Interviewer: The target is Nuclear transport factor 2 domain-containing protein, from Cyanobacteriota: MIKSSQKTSPIHLTEPIIKQYFETLNQANFSETAKLFTINGILKPPFEPPIEGQEAIASYLQQEAREMILLPLEEALETMEIGHTLAEIKGKVTTALFTVNVAWIFILNYQKEIVSVEVKLLASLEELVNLKR

The starting binder is a nanobody: QVQLVESGGGVVQPGRSLRLSCAASGFTFGIFWMGWYRQAPGKQRELVASIIITLGITNYADSVKGRFTISRDNSKNTMYLQMNSLKPEDTAVYYCATIPARHPFSSGYLHWGQGTQVTVSS

This is the structural model for those sequences.
């Protein structure tokens, strides 16, 4: 019996800086990923306190993200006050051990720099994710 | 600090069942993922069954689907592998492995048990 595949190709992402986030992470260029954040930008992993600042983010990713393959599959954008953008990206993270559904919640400033990224684990891609401001 | 203790291995005839247990202790932030690996003589260690604890999502190797069932005791950090319809090909040392909740995406934080022997022979 031939198994059919599910969504395995990344979507086109509207914001170039978000595309660069996924591309640099998938290339293990963690210093470049960290430079996409504002100087005091925040990365919030699923089970850890927020990580603040480019140097701390680069160090965290070097230690924790080396084995991840990130696949963005769905995008929802919302313009906030003063030109900030809220972007909810849903997709999958694959490691050597498992695949899990994930939401990445980006806040971009007016200059399209990453102010924050929150990473949430999902039971399914249909799961609703509370928006953050 | 972190310890994994497997139990329940033994010698059984083909077609019989065994239940393996893996008791985990010493985790401050809990466990994200638990898995059963096996290693037959002269073979590489292979993942047989796993569960993402926080989400309840299970996965099985094709060779054991429908015969093996992974489960856990929510009140304890204990994982089980129910092995039904055992075959000689299932003979191996079975290892429990975990990834802590704090480092969910890094296999460098895998913790291993010492293993328990399962032998299926006539």
């Amino acid at each position: 019996m031939i198994k059919s595949s599910q969504k395995t190709s990344p979507i086109h992402l509207t914001e170039p800086i978000i595309k660069q986030y996924f591309e640099t992470l998938n290339q293990a260029n963690f210093s470049e990923t960290a430079k996409l954040f504002t100087i005091n930008g925040i990365l919030k992993p699923p089970f850890e306190p927020p990580i603040e600042g480019q140097e701390a983010i680069a160090s965290y990713l070097q230690q924790e993200a080396r084995e991840m393959i990130l696949l963005p599959l769905e995008e929802a954008l919302e313009t906030m006050e003063i030109g900030h953008t809220l972007a909810e990206i849903k997709g999958k993270v694959t490691t050597a051990l498992f695949t899990v559904n994930v939401a990445w919640i980006f806040i971009l400033n007016y200059q399209k720099e990453i102010v924050s990224v929150e990473v949430k684990l999902l039971a399914s891609l249909e799961e609703l994710v509370n928006l953050k401001r | 600090q972190v310890q994994l203790v497997e139990s329940g291995g033994g010698v059984v005839q083909p077609g019989r069942s065994l239940r393996l247990s893996c008791a985990a202790s010493g985790f401050t932030f809990g466990i994200f993922w638990m898995g059963w690996y096996r290693q037959a003589p002269g073979k590489q260690r292979e993942l047989v069954a796993s569960i993402i604890i926080t989400l309840g999502i299970t996965n099985y190797a094709d060779s054991v689907k429908g015969r093996f069932t992974i489960s856990r005791d929510n009140s304890k950090n204990t994982m089980y592998l129910q092995m039904n319809s055992l075959k000689p090909e299932d003979t191996a040392v079975y290892y429990c492995a975990t990834i802590p909740a704090r480092h969910p995406f890094s296999s460098g934080y895998l913790h291993w048990g010492q293993g328990t022997q399962v032998t299926v022979s006539s």

Designer: The structures and binding effects here are all computed predictions, plausible but unmeasured.

Interviewer: Numbering sequentially along each chain, explain what p.Leu110Lys in the binder's CDR3 does to binding.

Designer: It is predicted to impair binding relative to the starting design, our reference. Leu110 rests against the target's Leu97, whereas the lysine design has no reliable pose. A charged tip is probably a poor partner for that hydrophobic side chain.

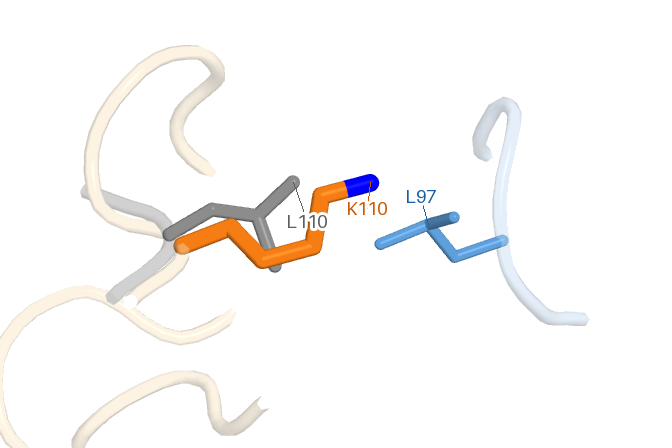
The p.Leu110Lys replacement beside target Leu97, with the old side chain gray, the new one orange and the target blue. These views use one predicted model apiece and draw its polar contacts as dashes; the description keeps to bonds found in a majority of the models.

Interviewer: If p.Leu55Met is made in CDR2, does binding suffer?

Designer: Yes, predicted binding suffers. Leu55 lies against the target's Leu122, and with methionine the binder cannot be placed with confidence. Both are hydrophobic, so leucine's branched shape may matter.

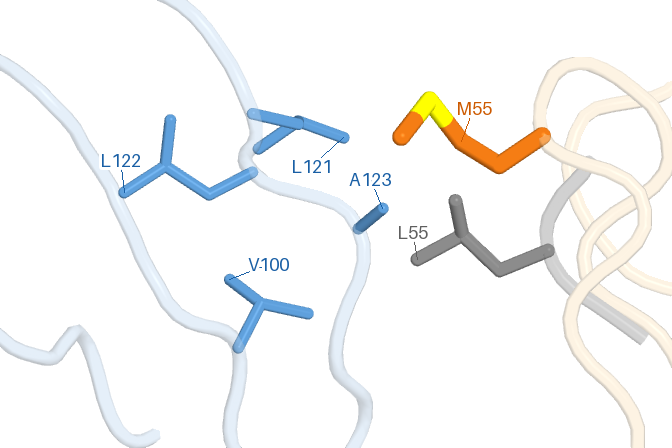
The p.Leu55Met replacement with target Val100, Leu121, Leu122 and Ala123.

Interviewer: Does p.Leu55Gly improve binding, or is it a liability?

Designer: It's a predicted liability. Glycine has no side chain to offer the target's Leu122, and it may also loosen CDR2. The pose is too uncertain to separate those explanations.

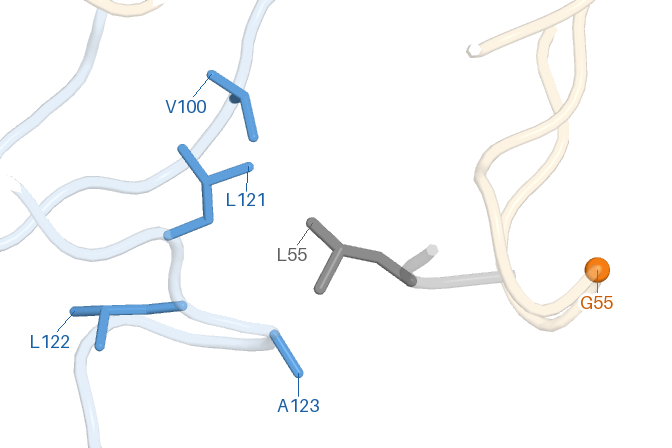
The p.Leu55Gly design laid onto the reference pose, near target Val100, Leu121, Leu122 and Ala123.

Interviewer: Explain what p.Ser106Lys does in CDR3.

Designer: It weakens modelled binding. Ser106 only grazes the target's Gln63, Glu64 and Glu67. Lysine could in principle pair with a glutamate, but no dependable pose emerges, so nearby opposite charge seems insufficient.

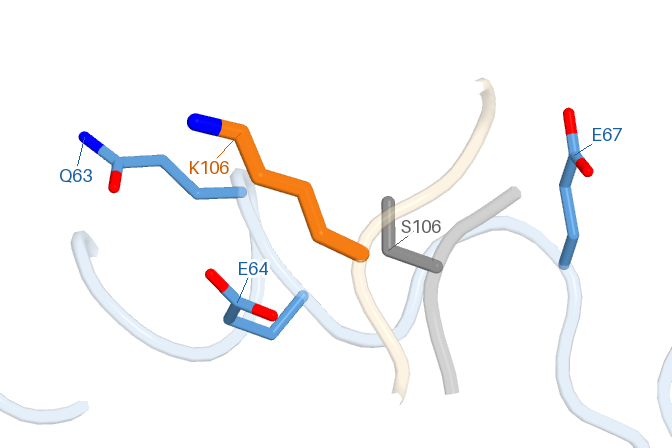
The p.Ser106Lys replacement with target Gln63, Glu64 and Glu67.

Interviewer: Would binding suffer with p.Phe105Val next door?

Designer: Yes, it is expected to. The ring of Phe105 nestles against the target's Met68, Val93, Thr95, Phe98 and Val100. Valine is probably too short to span this largely hydrophobic patch, and its design has no clear placement.

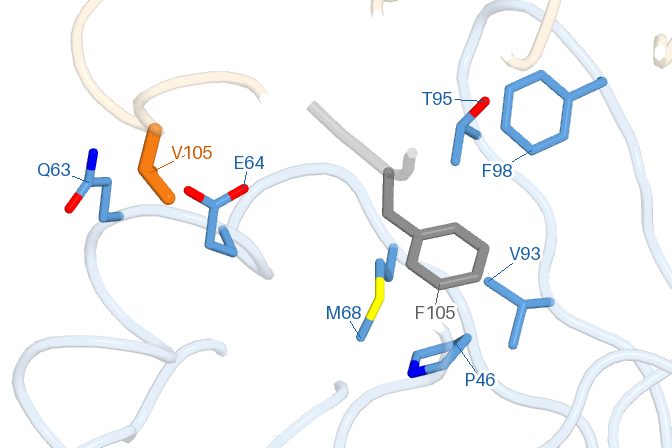
The p.Phe105Val design laid onto the reference pose, with target residues including Met68, Val93, Thr95 and Phe98.

Interviewer: Back in CDR2, is p.Leu55Asp an improvement or a liability?

Designer: A liability, by prediction. Leucine's nonpolar contact with target Leu122 gives way to an unresolved pose. Aspartate is also branched, but its charge is presumably costly to shield from water.

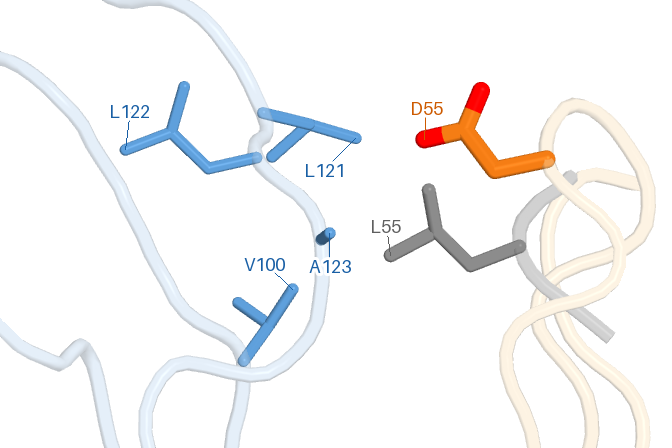
The p.Leu55Asp replacement with target Val100, Leu121, Leu122 and Ala123.

Interviewer: What does p.Ser107Lys in CDR3 do to binding?

Designer: It impairs computed binding. Ser107 hydrogen-bonds to the target's Glu67 through both backbone and side chain. Lysine removes the short hydroxyl and probably cannot reproduce that close geometry, though its own contacts are uncertain.

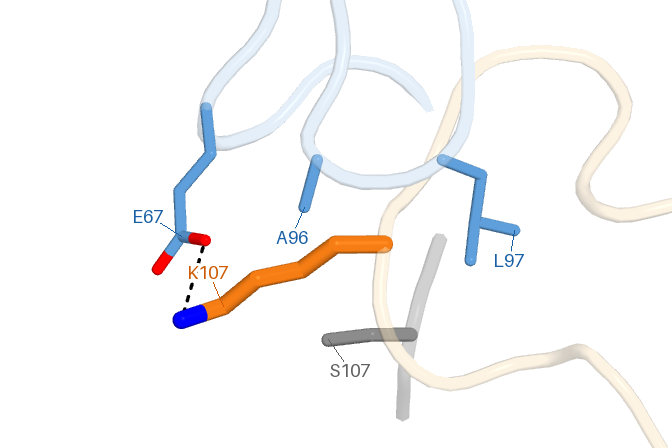
The p.Ser107Lys replacement with target Glu67, Ala96 and Leu97.

Interviewer: If the binder carries p.Ser106Thr, does binding suffer?

Designer: Yes, the prediction is weaker binding. Threonine keeps the hydroxyl and adds just a methyl group, yet the pose becomes unreliable. Serine's faint contacts with target Gln63, Glu64 and Glu67 don't explain this.

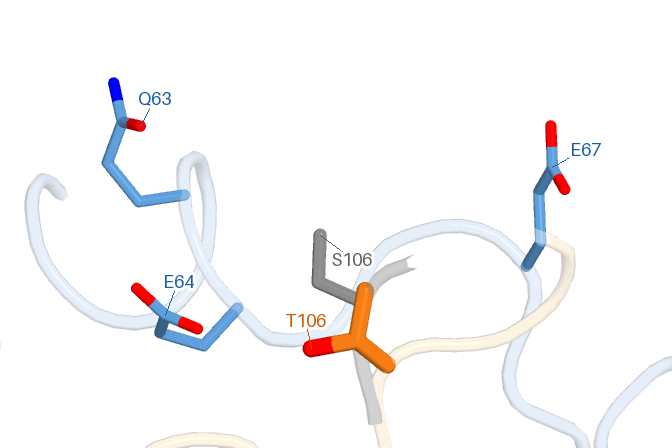
The p.Ser106Thr replacement with target Gln63, Glu64 and Glu67.

Interviewer: Does p.Gly108Lys, also in CDR3, help or hurt?

Designer: It improves predicted binding, and this design becomes the reference. Gly108 merely brushes the target's Glu67, while Lys108 forms a hydrogen bond to the backbone of Gln63, in a target helix. The long side chain plausibly helps by reaching a partner that glycine cannot.

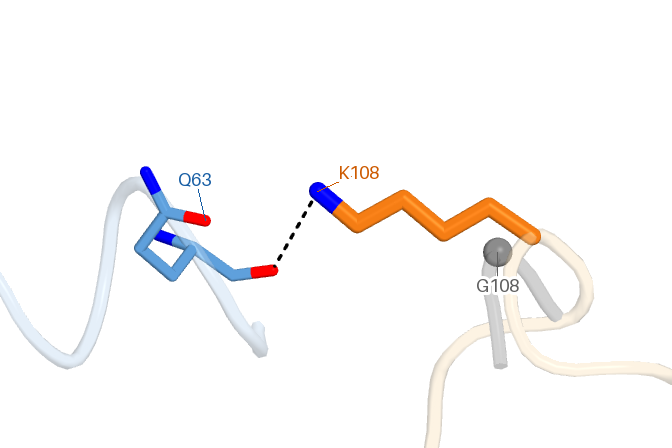
The p.Gly108Lys replacement with target Gln63.

Interviewer: With Lys108 kept, explain what p.Ile52Leu does in CDR2.

Designer: It is predicted to impair binding severely. Ile52 presses against Phe98 on a target strand, and the leucine design finds no convincing pose. These side chains are isomers, so the position of the branch probably matters to the fit.

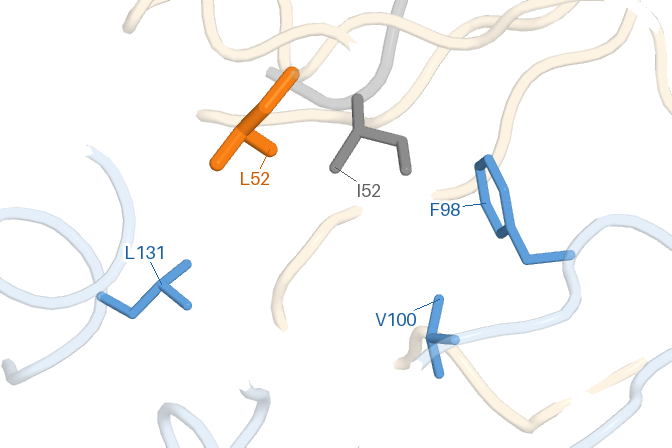
The p.Ile52Leu replacement with target Phe98, Val100 and Leu131.

Interviewer: Would binding suffer with p.Trp33Phe in CDR1?

Designer: Yes, modelled binding drops. In the reference, Trp33 contacts the target's Phe98, while phenylalanine contacts both Leu97 and Phe98. The binder's Tyr37, Ile99 and Phe105 also gain packing against target Leu97, Phe98 and Val100, respectively. However, binder Ser107 loses its contact with Leu97, and Lys108 loses its hydrogen bond to the Gln63 backbone. Those losses, or the smaller ring, may outweigh the gains.

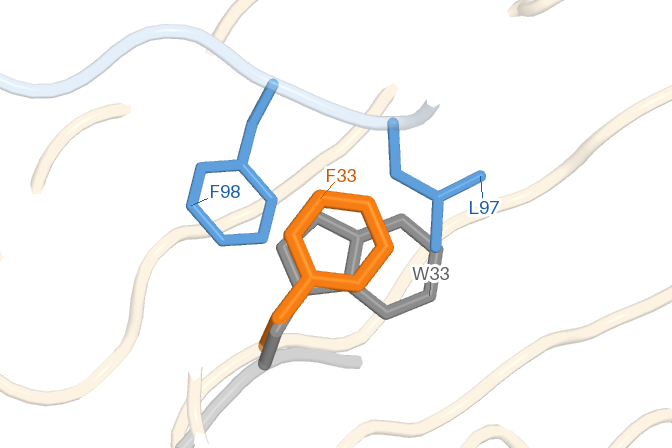
The p.Trp33Phe replacement with target Leu97 and Phe98.

Interviewer: Does p.Ser106Arg in CDR3 improve binding, or is it a liability?

Designer: It's a large predicted liability. Serine sits lightly against target Glu64 and Glu67, and arginine leaves the placement in doubt. Since lysine and threonine also fare worse, the loop may need a small residue here.

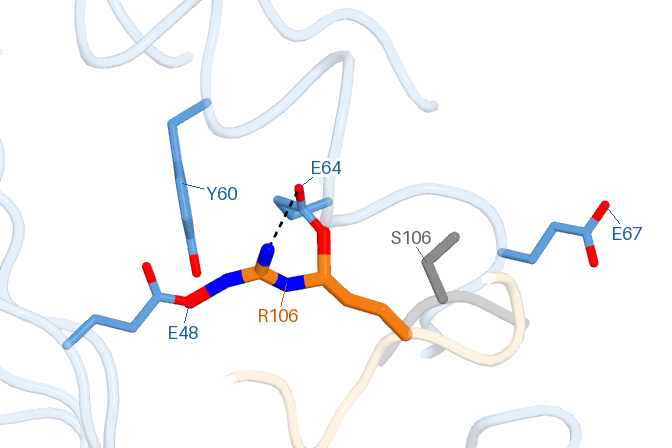
The p.Ser106Arg replacement with target Glu48, Tyr60, Glu64 and Glu67.

Interviewer: Explain the effect of p.Leu55Tyr in CDR2.

Designer: Computed binding falls sharply. In this reference, Leu55 meets the target's Leu121 and Leu122, while the bulky tyrosine yields no trustworthy pose. Together with methionine, glycine and aspartate, this suggests a preference for leucine's particular size, shape and nonpolar character.

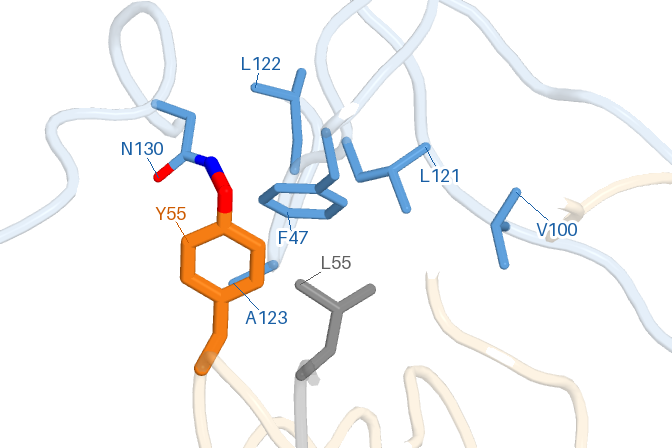
The p.Leu55Tyr replacement with target residues including Phe47, Val100, Leu121 and Leu122.

Interviewer: If p.Ile99Leu is made in CDR3, does binding suffer?

Designer: No, it is actually predicted to improve, and Leu99 joins Lys108 in the reference. Ile99 leans on the target's Leu97, whereas leucine only skims Leu97 and Phe98. These lighter contacts don't account for the gain.

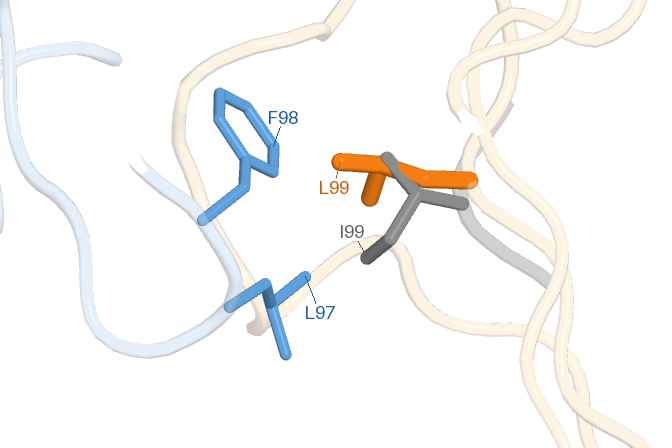
The p.Ile99Leu replacement with target Leu97 and Phe98.

Interviewer: Is p.Pro104Met, in the same loop, an improvement or a liability?

Designer: It improves modelled binding and is kept. In the reference, Pro104 scarcely reaches the target's Phe98, while methionine settles against target Pro46, Phe47 and Leu121. Meanwhile, the binder's Ile52, Leu55 and Phe105 lose packing against target Val100, Leu122 and Phe98, respectively. A flexible nonpolar chain extending into that hydrophobic patch apparently more than compensates.

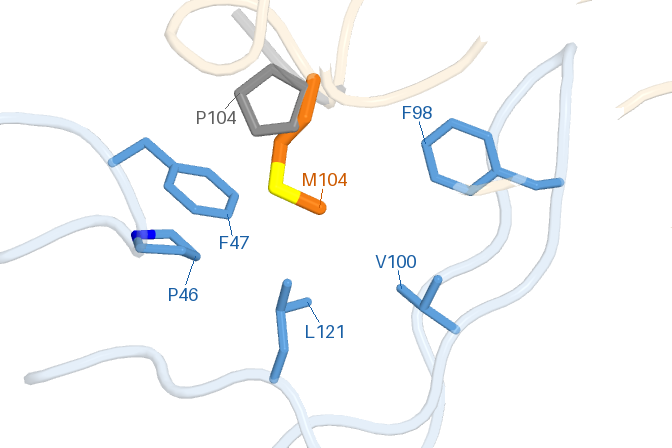
The p.Pro104Met replacement with target Pro46, Phe47, Phe98, Val100 and Leu121.

Interviewer: Which design is best overall?

Designer: The one carrying p.Ile99Leu + p.Pro104Met + p.Gly108Lys. It is predicted to bind far better than the start, with a confidently modelled interface. Its sequence is: QVQLVESGGGVVQPGRSLRLSCAASGFTFGIFWMGWYRQAPGKQRELVASIIITLGITNYADSVKGRFTISRDNSKNTMYLQMNSLKPEDTAVYYCATLPARHMFSSKYLHWGQGTQVTVSS

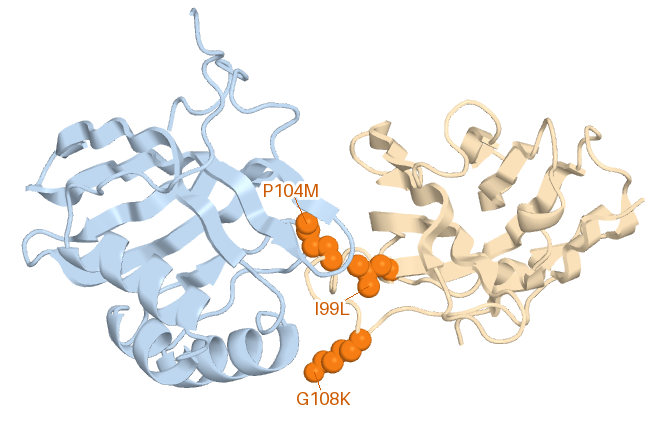
The final complex, with the target pale blue, the binder pale orange and the side chains of Leu99, Met104 and Lys108 as orange spheres.

Interviewer: What does this target want from a binder?

Designer: The predictions favor closely fitted nonpolar side chains over its hydrophobic surface. The binder's aromatic Phe32 and Trp33, with aliphatic Ile52 and Leu110, cover target Phe47, Leu97, Phe98 and Leu121. In CDR3, Met104 reaches target Pro46, Phe47 and Leu121, while the large ring of Phe105 meets Pro46, Met68 and Val93. Leucine is preferred at binder positions 55 and 99, although neither is a prominent contact in the final complex.

Along the target's polar edge, they favor hydrogen bonds, from binder His103 to Glu64, Ser107 to Glu67, and Lys108 to the Gln63 backbone. They disfavor enlarging binder Ser106, putting lysine at 107 or 110, shrinking the aromatics at 33 or 105, and exchanging Ile52 or Leu55 even for the close relatives tried. Shape and reach seem to count for more than matching charge or hydrophobicity alone.